Substitutions in a nanobody directed at a Hafnia pilin

A surface that mixes charged, amide and hydrophobic side chains asks a binder to bury the greasy groups without stranding the polar ones. The site considered here, formed by strands and loops of Type-1A pilin from Hafnia, is such a surface. All structures and binding outcomes below are computed predictions, not experimental measurements.

Target sequence: MSLNKSVLCLALSLAAFSQCSMAKDGTINFTGSIVESPCVVSRDTQYQDVNLGEVQSSTFVQAKDTSAFKDFNIDLEECNTTTLKNANVTFRGTSDDIDTDLLAVGGEAGAAKGVGIEITDQSGAIVSMNKASSDMSLVNGQNILYFKARYKATKVPVVSGHANAQADFQIAYK

Starting nanobody sequence: QVQLVESGGGLVQPGRSLRLSCAASGYTYSIGLMAWYRQAPGKQRELVASIFSDGRTKYADSVKGRFTISRDNGKNTVYLQMNSLKPEDTAVYYCNVFNLKYWGQGTQVTVSS

A model of the two together, with the target as the first chain:
């Protein structure tokens, strides 16, 4: 293999075809995707933390007792409602073992026991884990999908501890 | 049934102000989100401003800095203060207290010389 290199680089190896290359000063990677969706979920609500606060265990005297609601929302932007005019949301996650409508909390050492997280729509209707919410009407442009969450006792006495959970959400347009 | 009664619209000259009100009734739960929408002739309805029960607000870009949404939780009433009105703000304005298909008659706002 000659090192002369100017013109003879054509046929001999993968490294040989590379010999026509030059040192580069840097690389810029462009990434992204082209998708079809009636709306874009805002970044601020695509990944969010909802703080349900510190709740005294004495709040839960019997099963189905609840903490105060905290609200949260999913913002939709750039909605095009020419064809699809409604949305619903499914919150996906581990259901509570006693009340499968609730999002399970805990699972780690020191976690609270006897509570789950209840999600509702604005009317207070339960949005069960892993099931679609009621339909919400959309307008062109910006939309707000509004929800509420709270702790709900499944078994008393509630054992105090960290009461954290995680859910993904999926939006269906119709 | 839920009832929404909008008021405060009218004909005004550019640069003037109007204050819209909307009272909501006929429901059995507290209202977390209240919003103003508008629909110009030949256009689709759009979100103008929203306010949560905790006072957080959001505005359409076309009205930021000119419009202010506020609410009275004790009366379940939402207000829209519209300053520096432009001809482009001409529309029927609707309130909505949750994402329902029911809309009131709205209140007409006309901005022209």
């Amino acid at each position: 293999m000659s090192l002369n290199k100017s013109v003879l680089c054509l046929a001999l190896s993968l490294a040989a075809f590379s010999q026509c290359s030059m040192a580069k000063d840097g690389t810029i990677n462009f990434t992204g995707s082209i998708v079809e969706s009636p709306c874009v979920v805002s970044r601020d609500t695509q990944y969010q933390d909802v703080n349900l606060g510190e709740v005294q265990s004495s709040t839960f005297v019997q099963a189905k007792d609840t903490s105060a609601f905290k609200d949260f929302n999913i913002d939709l932007e750039e909605c095009n409602t020419t064809t699809l005019k409604n949305a619903n949301v499914t919150f996906r996650g581990t259901s509570d073992d006693i009340d499968t409508d609730l999002l399970a909390v805990g699972g780690e050492a020191g976690a609270a026991k006897g509570v789950g997280i209840e999600i509702t729509d604005q009317s207070g209707a339960i949005v069960s884990m892993n099931k679609a919410s009621s339909d919400m009407s959309l307008v062109n442009g910006q939309n707000i999908l509004y929800f509420k969450a709270r702790y709900k006792a499944t078994k008393v006495p509630v054992v105090s501890g960290h009461a954290n959970a995680q859910a993904d959400f999926q939006i269906a347009y119709k | 049934q839920v009832q929404l009664v909008e008021s405060g619209g009218g004909l005004v000259q550019p640069g003037r102000s109007l204050r819209l009100s909307c009272a909501a009734s006929g429901y059995t739960y507290s209202i977390g989100l209240m919003a103003w929408y508008r629909q110009a002739p030949g256009k689709q309805r759009e979100l103008v401003a929203s306010i949560f029960s905790d006072g957080r607000t959001k505005y359409a870009d076309s009205v930021k800095g000119r419009f202010t949404i506020s609410r009275d939780n004790g009366k379940n009433t939402v207000y829209l203060q519209m300053n520096s009105l432009k001809p482009e703000d001409t529309a029927v304005y609707y309130c909505n207290v949750f994402n329902l298909k029911y809309w009131g008659q709205g209140t007409q706002v006309t901005v022209s010389s």

Numbering is sequential along each chain, without an antibody scheme. Substitutions are always in the binder, and each design is made from and compared with the best so far, the incumbent.

The first design is p.Phe52Asn + p.Phe98Val. Phe52 in CDR2 rests against target Asn73 and Tyr146, and Phe98 in CDR3 against target Gln122. Predicted binding far surpasses that of the starting nanobody, and both substitutions are kept. Asn52 hydrogen-bonds to target Asp71, while Val98 meets target Ile144 and bonds to Gln122 through its backbone. Binder Asn99 also gains a hydrogen bond to the Ile144 backbone. Smaller side chains may let the loops settle closer, although neither can be credited alone.

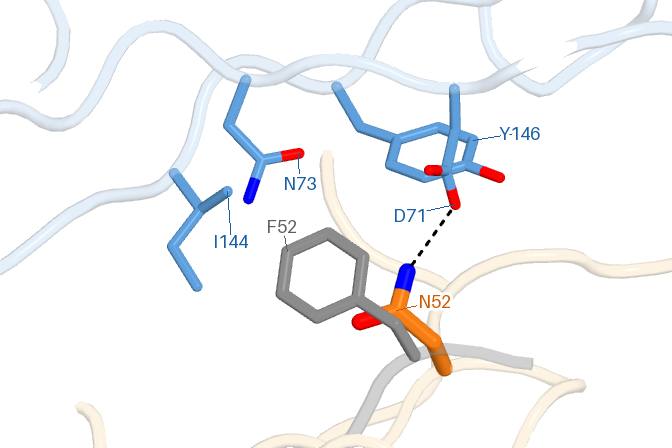
The p.Phe52Asn site with target Asp71, Asn73, Ile144 and Tyr146, showing the old side chain in gray, the new in orange and target residues in blue. Dashes in these pictures mark polar contacts in a single prediction; a bond that most other predictions lack is treated as absent in the text.

In CDR1, p.Leu33Gly removes a side chain lying against target Ile144 and Tyr146, at a position whose backbone bonds to target Gln122. Modelled recognition improves over the incumbent, and the substitution is retained. The Gly33 backbone bonds to Tyr146 as well as Gln122, and binder Ser53 gains hydrogen bonding to target Asp71. The leucine probably held the main chain away from the target.

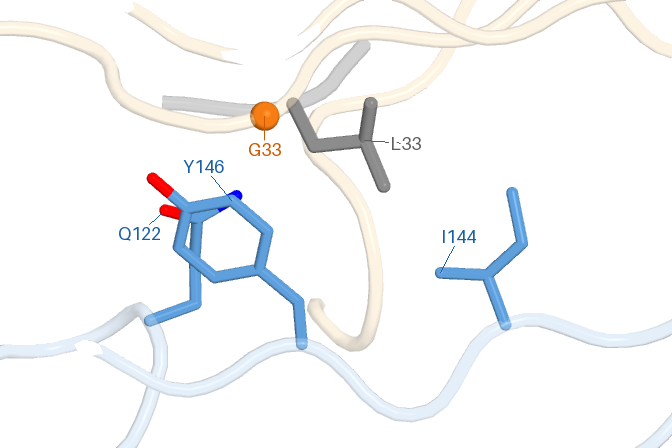
The p.Leu33Gly site with target Gln122, Ile144 and Tyr146.

The next design is p.Tyr27Asn + p.Tyr29Trp + p.Gly32Arg + p.Arg56Lys. In CDR1, Tyr27 bonds to the backbone of target Gln122, Tyr29 leans on target Ser123, and Gly32 grazes Gln122 and target Tyr146. Arg56 in CDR2 bonds to the backbone of target Asp71. Set against the incumbent, this variant is predicted to be a much weaker binder and is discarded. No reliable binding geometry emerges. Crowding by Arg32 is plausible, but the cause cannot be assigned to any one substitution.

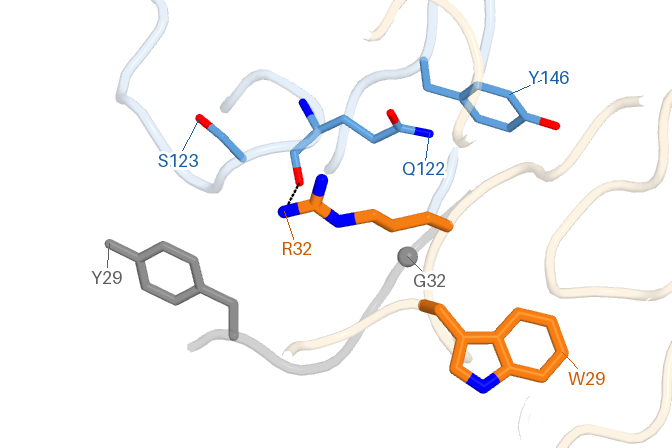
The p.Gly32Arg and p.Tyr29Trp sites with target Gln122, Ser123 and Tyr146.

Alone, p.Gly32Leu adds a side chain where CDR1 skims target Gln122 and Tyr146. The modelled complex seems far more loosely bound, so Gly32 stays. The nanobody cannot be placed with confidence. Together with the arginine-containing variant, this suggests that the position lacks room for bulk or needs a backbone conformation that favors glycine.

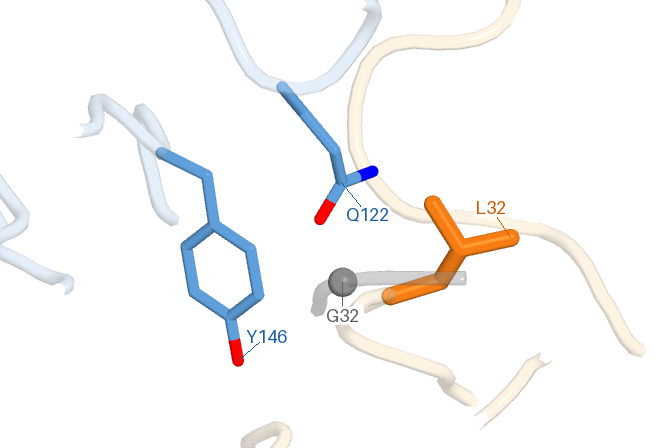
The p.Gly32Leu site with target Gln122 and Tyr146.

In CDR2, p.Arg56Asn + p.Lys58Asn replaces the arginine bonded to the backbone of target Asp71 and the lysine that forms a salt bridge with target Asp75. Predicted affinity stands far below that of the incumbent, and the pair is rejected. There is no dependable model of the complex. Shortening and neutralizing both side chains beside an acidic patch is a likely cause, with their separate shares unknown.

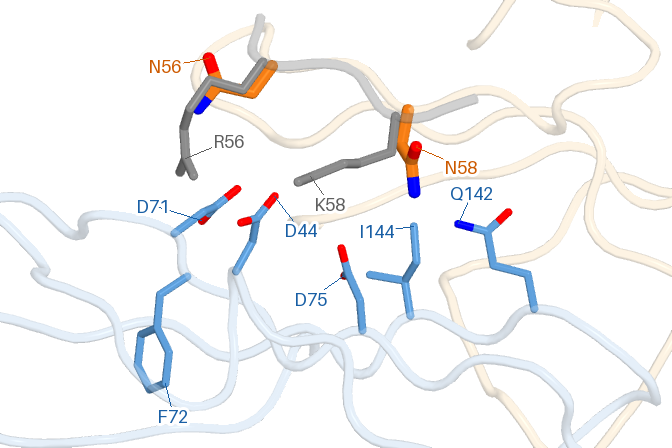
The p.Arg56Asn and p.Lys58Asn sites with target Asp71, Phe72, Asp75 and Ile144.

The substitution p.Lys101Asp reverses the charge of a CDR3 residue that has no persistent contact with the pilin. Computed binding surpasses that of the incumbent, and Asp101 is carried forward. It only brushes target Ser137, so the contacts do not explain the gain. An effect on loop shape or overall charge is possible.

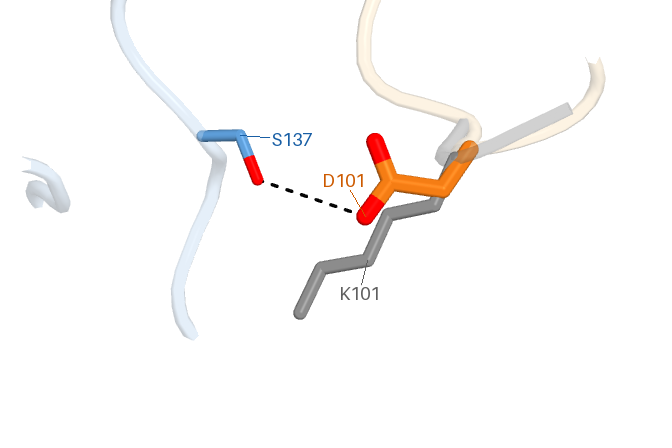
The p.Lys101Asp site with target Ser137.

The following design is p.Ser30Asp + p.Ser50Met + p.Ser53Leu + p.Gly55Asp. Ser30 in CDR1 and Gly55 in CDR2 have no stable target partner. Also in CDR2, Ser50 lightly touches target Ile144, and Ser53 bonds to target Asp71 through both side chain and backbone. Predicted recognition is improved, making this variant the incumbent. Asp30 forms a backbone hydrogen bond with target Lys148, and Met50 lies across Ile144 and target Tyr146. Leu53 keeps the backbone bond to Asp71 and rests against it, while Asp55 remains unengaged. Methionine may fill hydrophobic space that serine left open, but the gain belongs to the set.

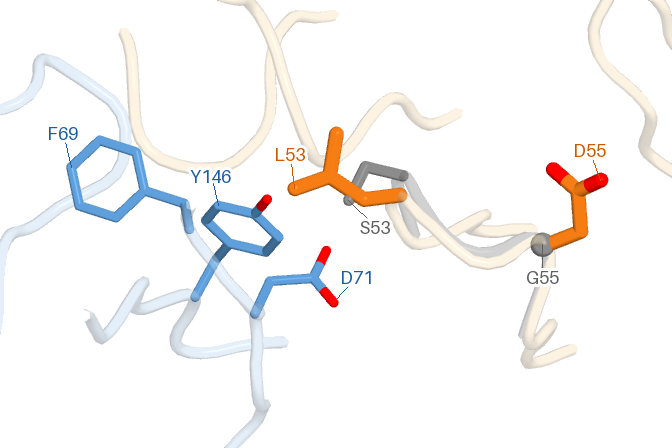
The p.Ser53Leu and p.Gly55Asp sites with target Phe69, Asp71 and Tyr146.

With p.Gly33Leu, the original side chain returns to the CDR1 position whose backbone bonds to target Gln122 and Tyr146. The variant is expected to be a much weaker binder than the incumbent and is dropped. Leu33 presses on Tyr146, but its backbone bond to that residue disappears. Binder framework residues Tyr37, Gln44 and Leu47 also lose contact with target Val139, Asn140 and Gln142, respectively. Bulk here appears to shift the whole nanobody, consistent with the earlier benefit of glycine.

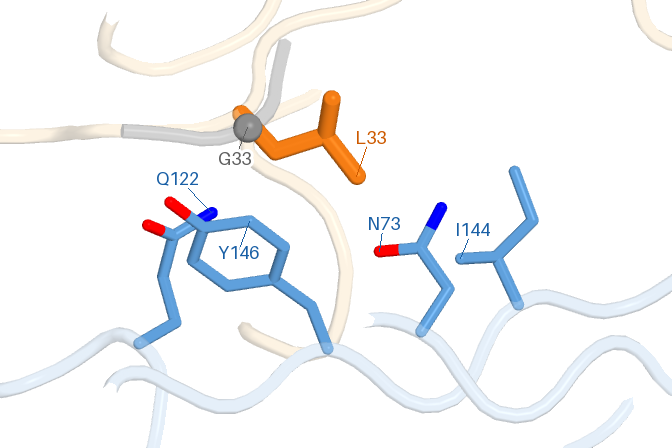
The p.Gly33Leu site with target Asn73, Gln122, Ile144 and Tyr146.

In CDR2, p.Asn52Gln lengthens an amide that now hydrogen-bonds to target Asp71 and Asn73 and rests on Asp71. The predicted complex seems more loosely bound, and Asn52 is retained. Gln52 keeps these interactions and adds packing against Asn73, so lost contacts are not the explanation. The longer, more flexible chain may cost more to hold in place.

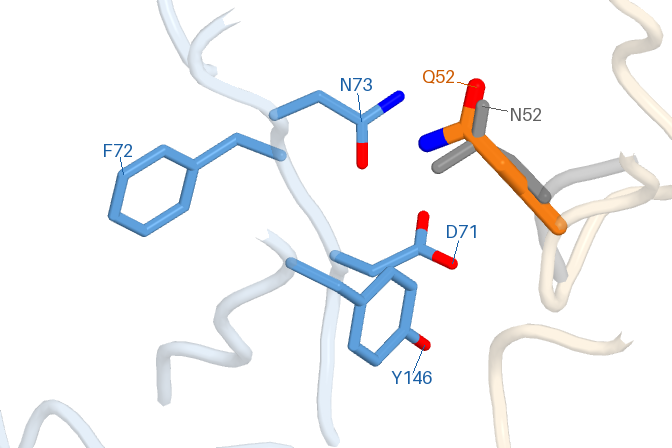
The p.Asn52Gln site with target Asp71, Phe72, Asn73 and Tyr146.

In CDR3, p.Asn99Ser shortens a side chain that touches target Met136 and bonds to the backbone of target Ile144 and Tyr146. Computed affinity stands below that of the incumbent, which is unchanged. Ser99 has the same partners, leaving the decline unexplained by contacts. A hydroxyl may bridge these backbone groups with poorer geometry than an amide.

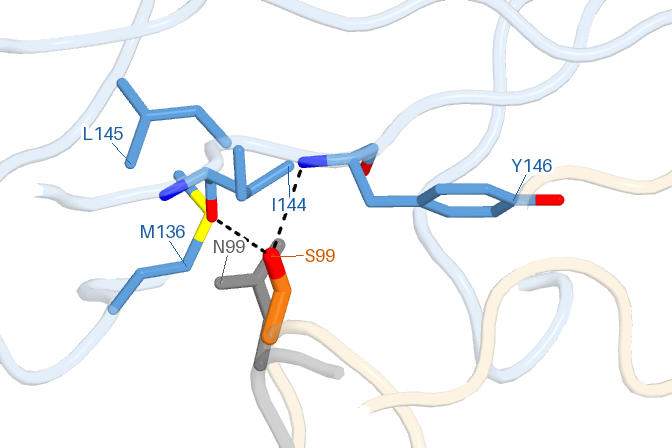
The p.Asn99Ser site with target Met136, Ile144, Leu145 and Tyr146.

The substitution p.Asn52Tyr puts an aromatic ring in place of the CDR2 amide bonded to target Asp71 and Asn73. Predicted binding trails far behind that of the incumbent, and the variant is set aside. No credible docked arrangement is found. Given the results with phenylalanine and glutamine, this polar spot probably suits a compact side chain.

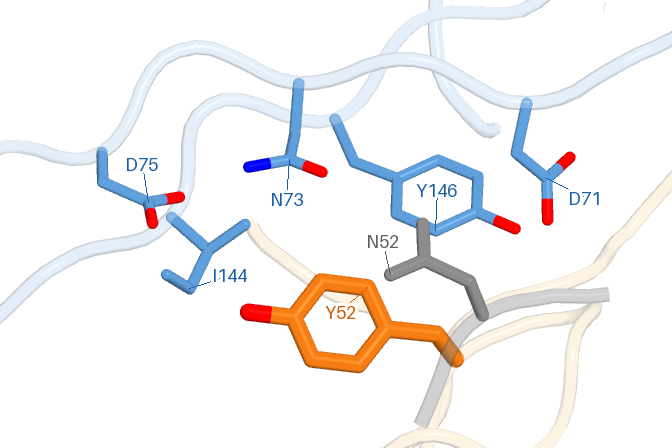
The p.Asn52Tyr site with target Asp71, Asn73, Asp75, Ile144 and Tyr146.

At the end of CDR2, p.Lys58Trp replaces a lysine that lies along target Ile144 and Asp75 and pairs with the latter's charge. Modelled recognition is about equal to that of the incumbent, which keeps its place. Trp58 gives up the salt bridge and sits against Ile144 and target Gln142, while binder Val98 loses its Ile144 contact. Aromatic packing may offset these losses, so a positive charge here appears dispensable.

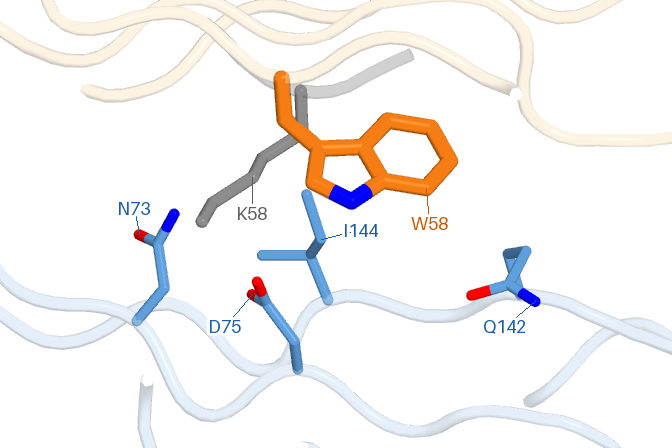
The p.Lys58Trp site with target Asn73, Asp75, Gln142 and Ile144.

The design p.Asn99Lys introduces a long cation where the CDR3 amide meets target Met136 and the backbone of target Ile144 and Tyr146. It is predicted to be a far weaker binder than the incumbent and is not kept. Its position on the pilin is uncertain. Lysine is probably too long for this space, and its side chain cannot accept a hydrogen bond.

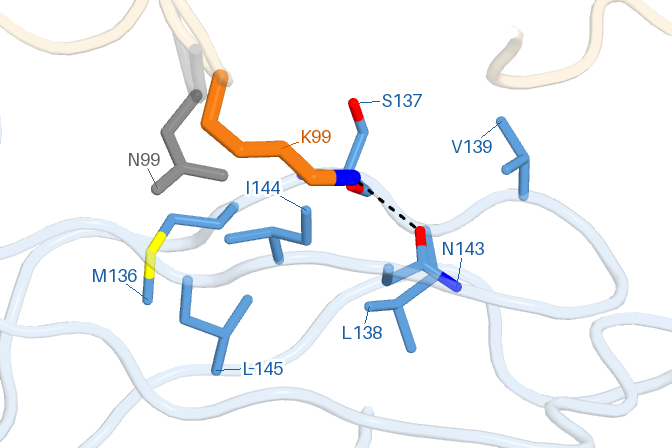
The p.Asn99Lys site with target Met136, Ser137, Ile144 and Leu145.

With p.Asn99Asp, the same residue, beside target Met136 and bonded to the backbone of target Ile144 and Tyr146, keeps its shape but acquires a negative charge. The modelled complex seems more loosely bound, so Asn99 remains. Asp99 touches Met136 and target Leu145 and holds the Tyr146 bond, but loses the bond to Ile144. A carboxylate cannot donate to a backbone carbonyl, which likely accounts for the loss.

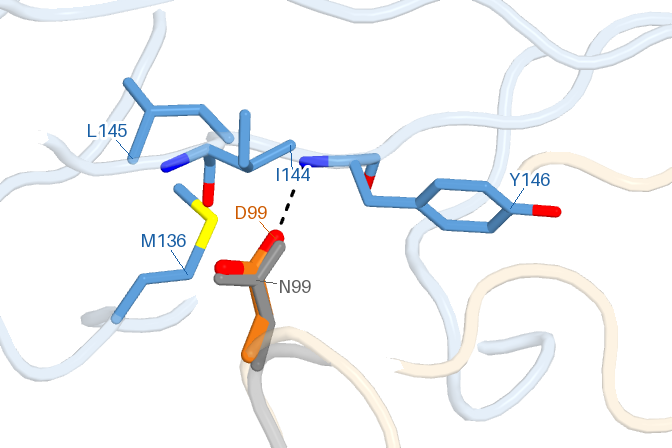
The p.Asn99Asp site with target Met136, Ile144, Leu145 and Tyr146.

In CDR3, p.Val98Thr exchanges a methyl for a hydroxyl on a residue that nestles against target Ile144 and Tyr146 and bonds to target Gln122 through its backbone. Predicted affinity stands below that of the incumbent, and Val98 stays. Thr98 makes the same contacts, so the penalty may come from burying a polar group against a hydrophobic surface.

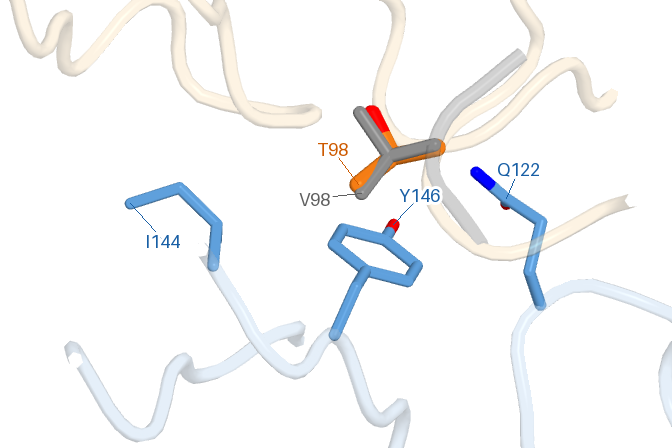
The p.Val98Thr site with target Gln122, Ile144 and Tyr146.

The best design overall carries p.Ser30Asp + p.Leu33Gly + p.Ser50Met + p.Phe52Asn + p.Ser53Leu + p.Gly55Asp + p.Phe98Val + p.Lys101Asp. Its interface is modelled with confidence, and its predicted binding far exceeds that of the starting nanobody.

Final sequence: QVQLVESGGGLVQPGRSLRLSCAASGYTYDIGGMAWYRQAPGKQRELVAMINLDDRTKYADSVKGRFTISRDNGKNTVYLQMNSLKPEDTAVYYCNVVNLDYWGQGTQVTVSS

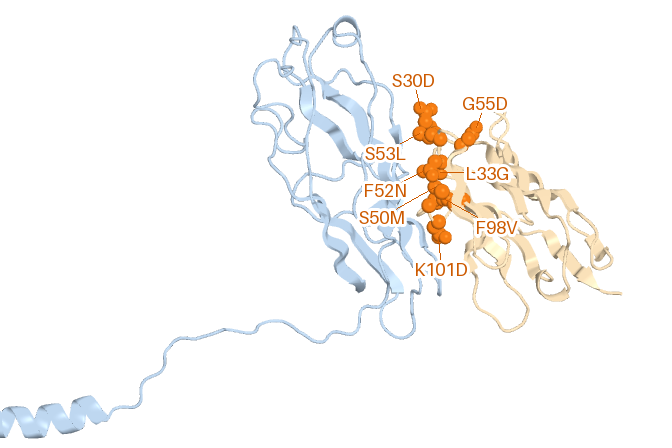
The final complex, with the target in pale blue, the binder in pale orange and side chains that differ from the start as orange spheres.

The predictions favor a binder that brings its backbone close to target Gln122 and Tyr146, with glycine at binder positions 32 and 33. Target Ile144 and Tyr146 suit nonpolar cover from Val98 and perhaps Met50, while their backbone suits the neutral donor and acceptor of binder Asn99. Target Asp71 and Asn73 are best met by the short amide of binder Asn52. Binder Arg56 and Lys58 complement target Asp71 and Asp75, although tryptophan serves about as well at 58. Aspartate is preferred to lysine at binder position 101, for unclear reasons. The predictions disfavor bulk at binder positions 32, 33 and 52, a hydroxyl at 98, a charged or shorter side chain at 99, and asparagine at both 56 and 58 together.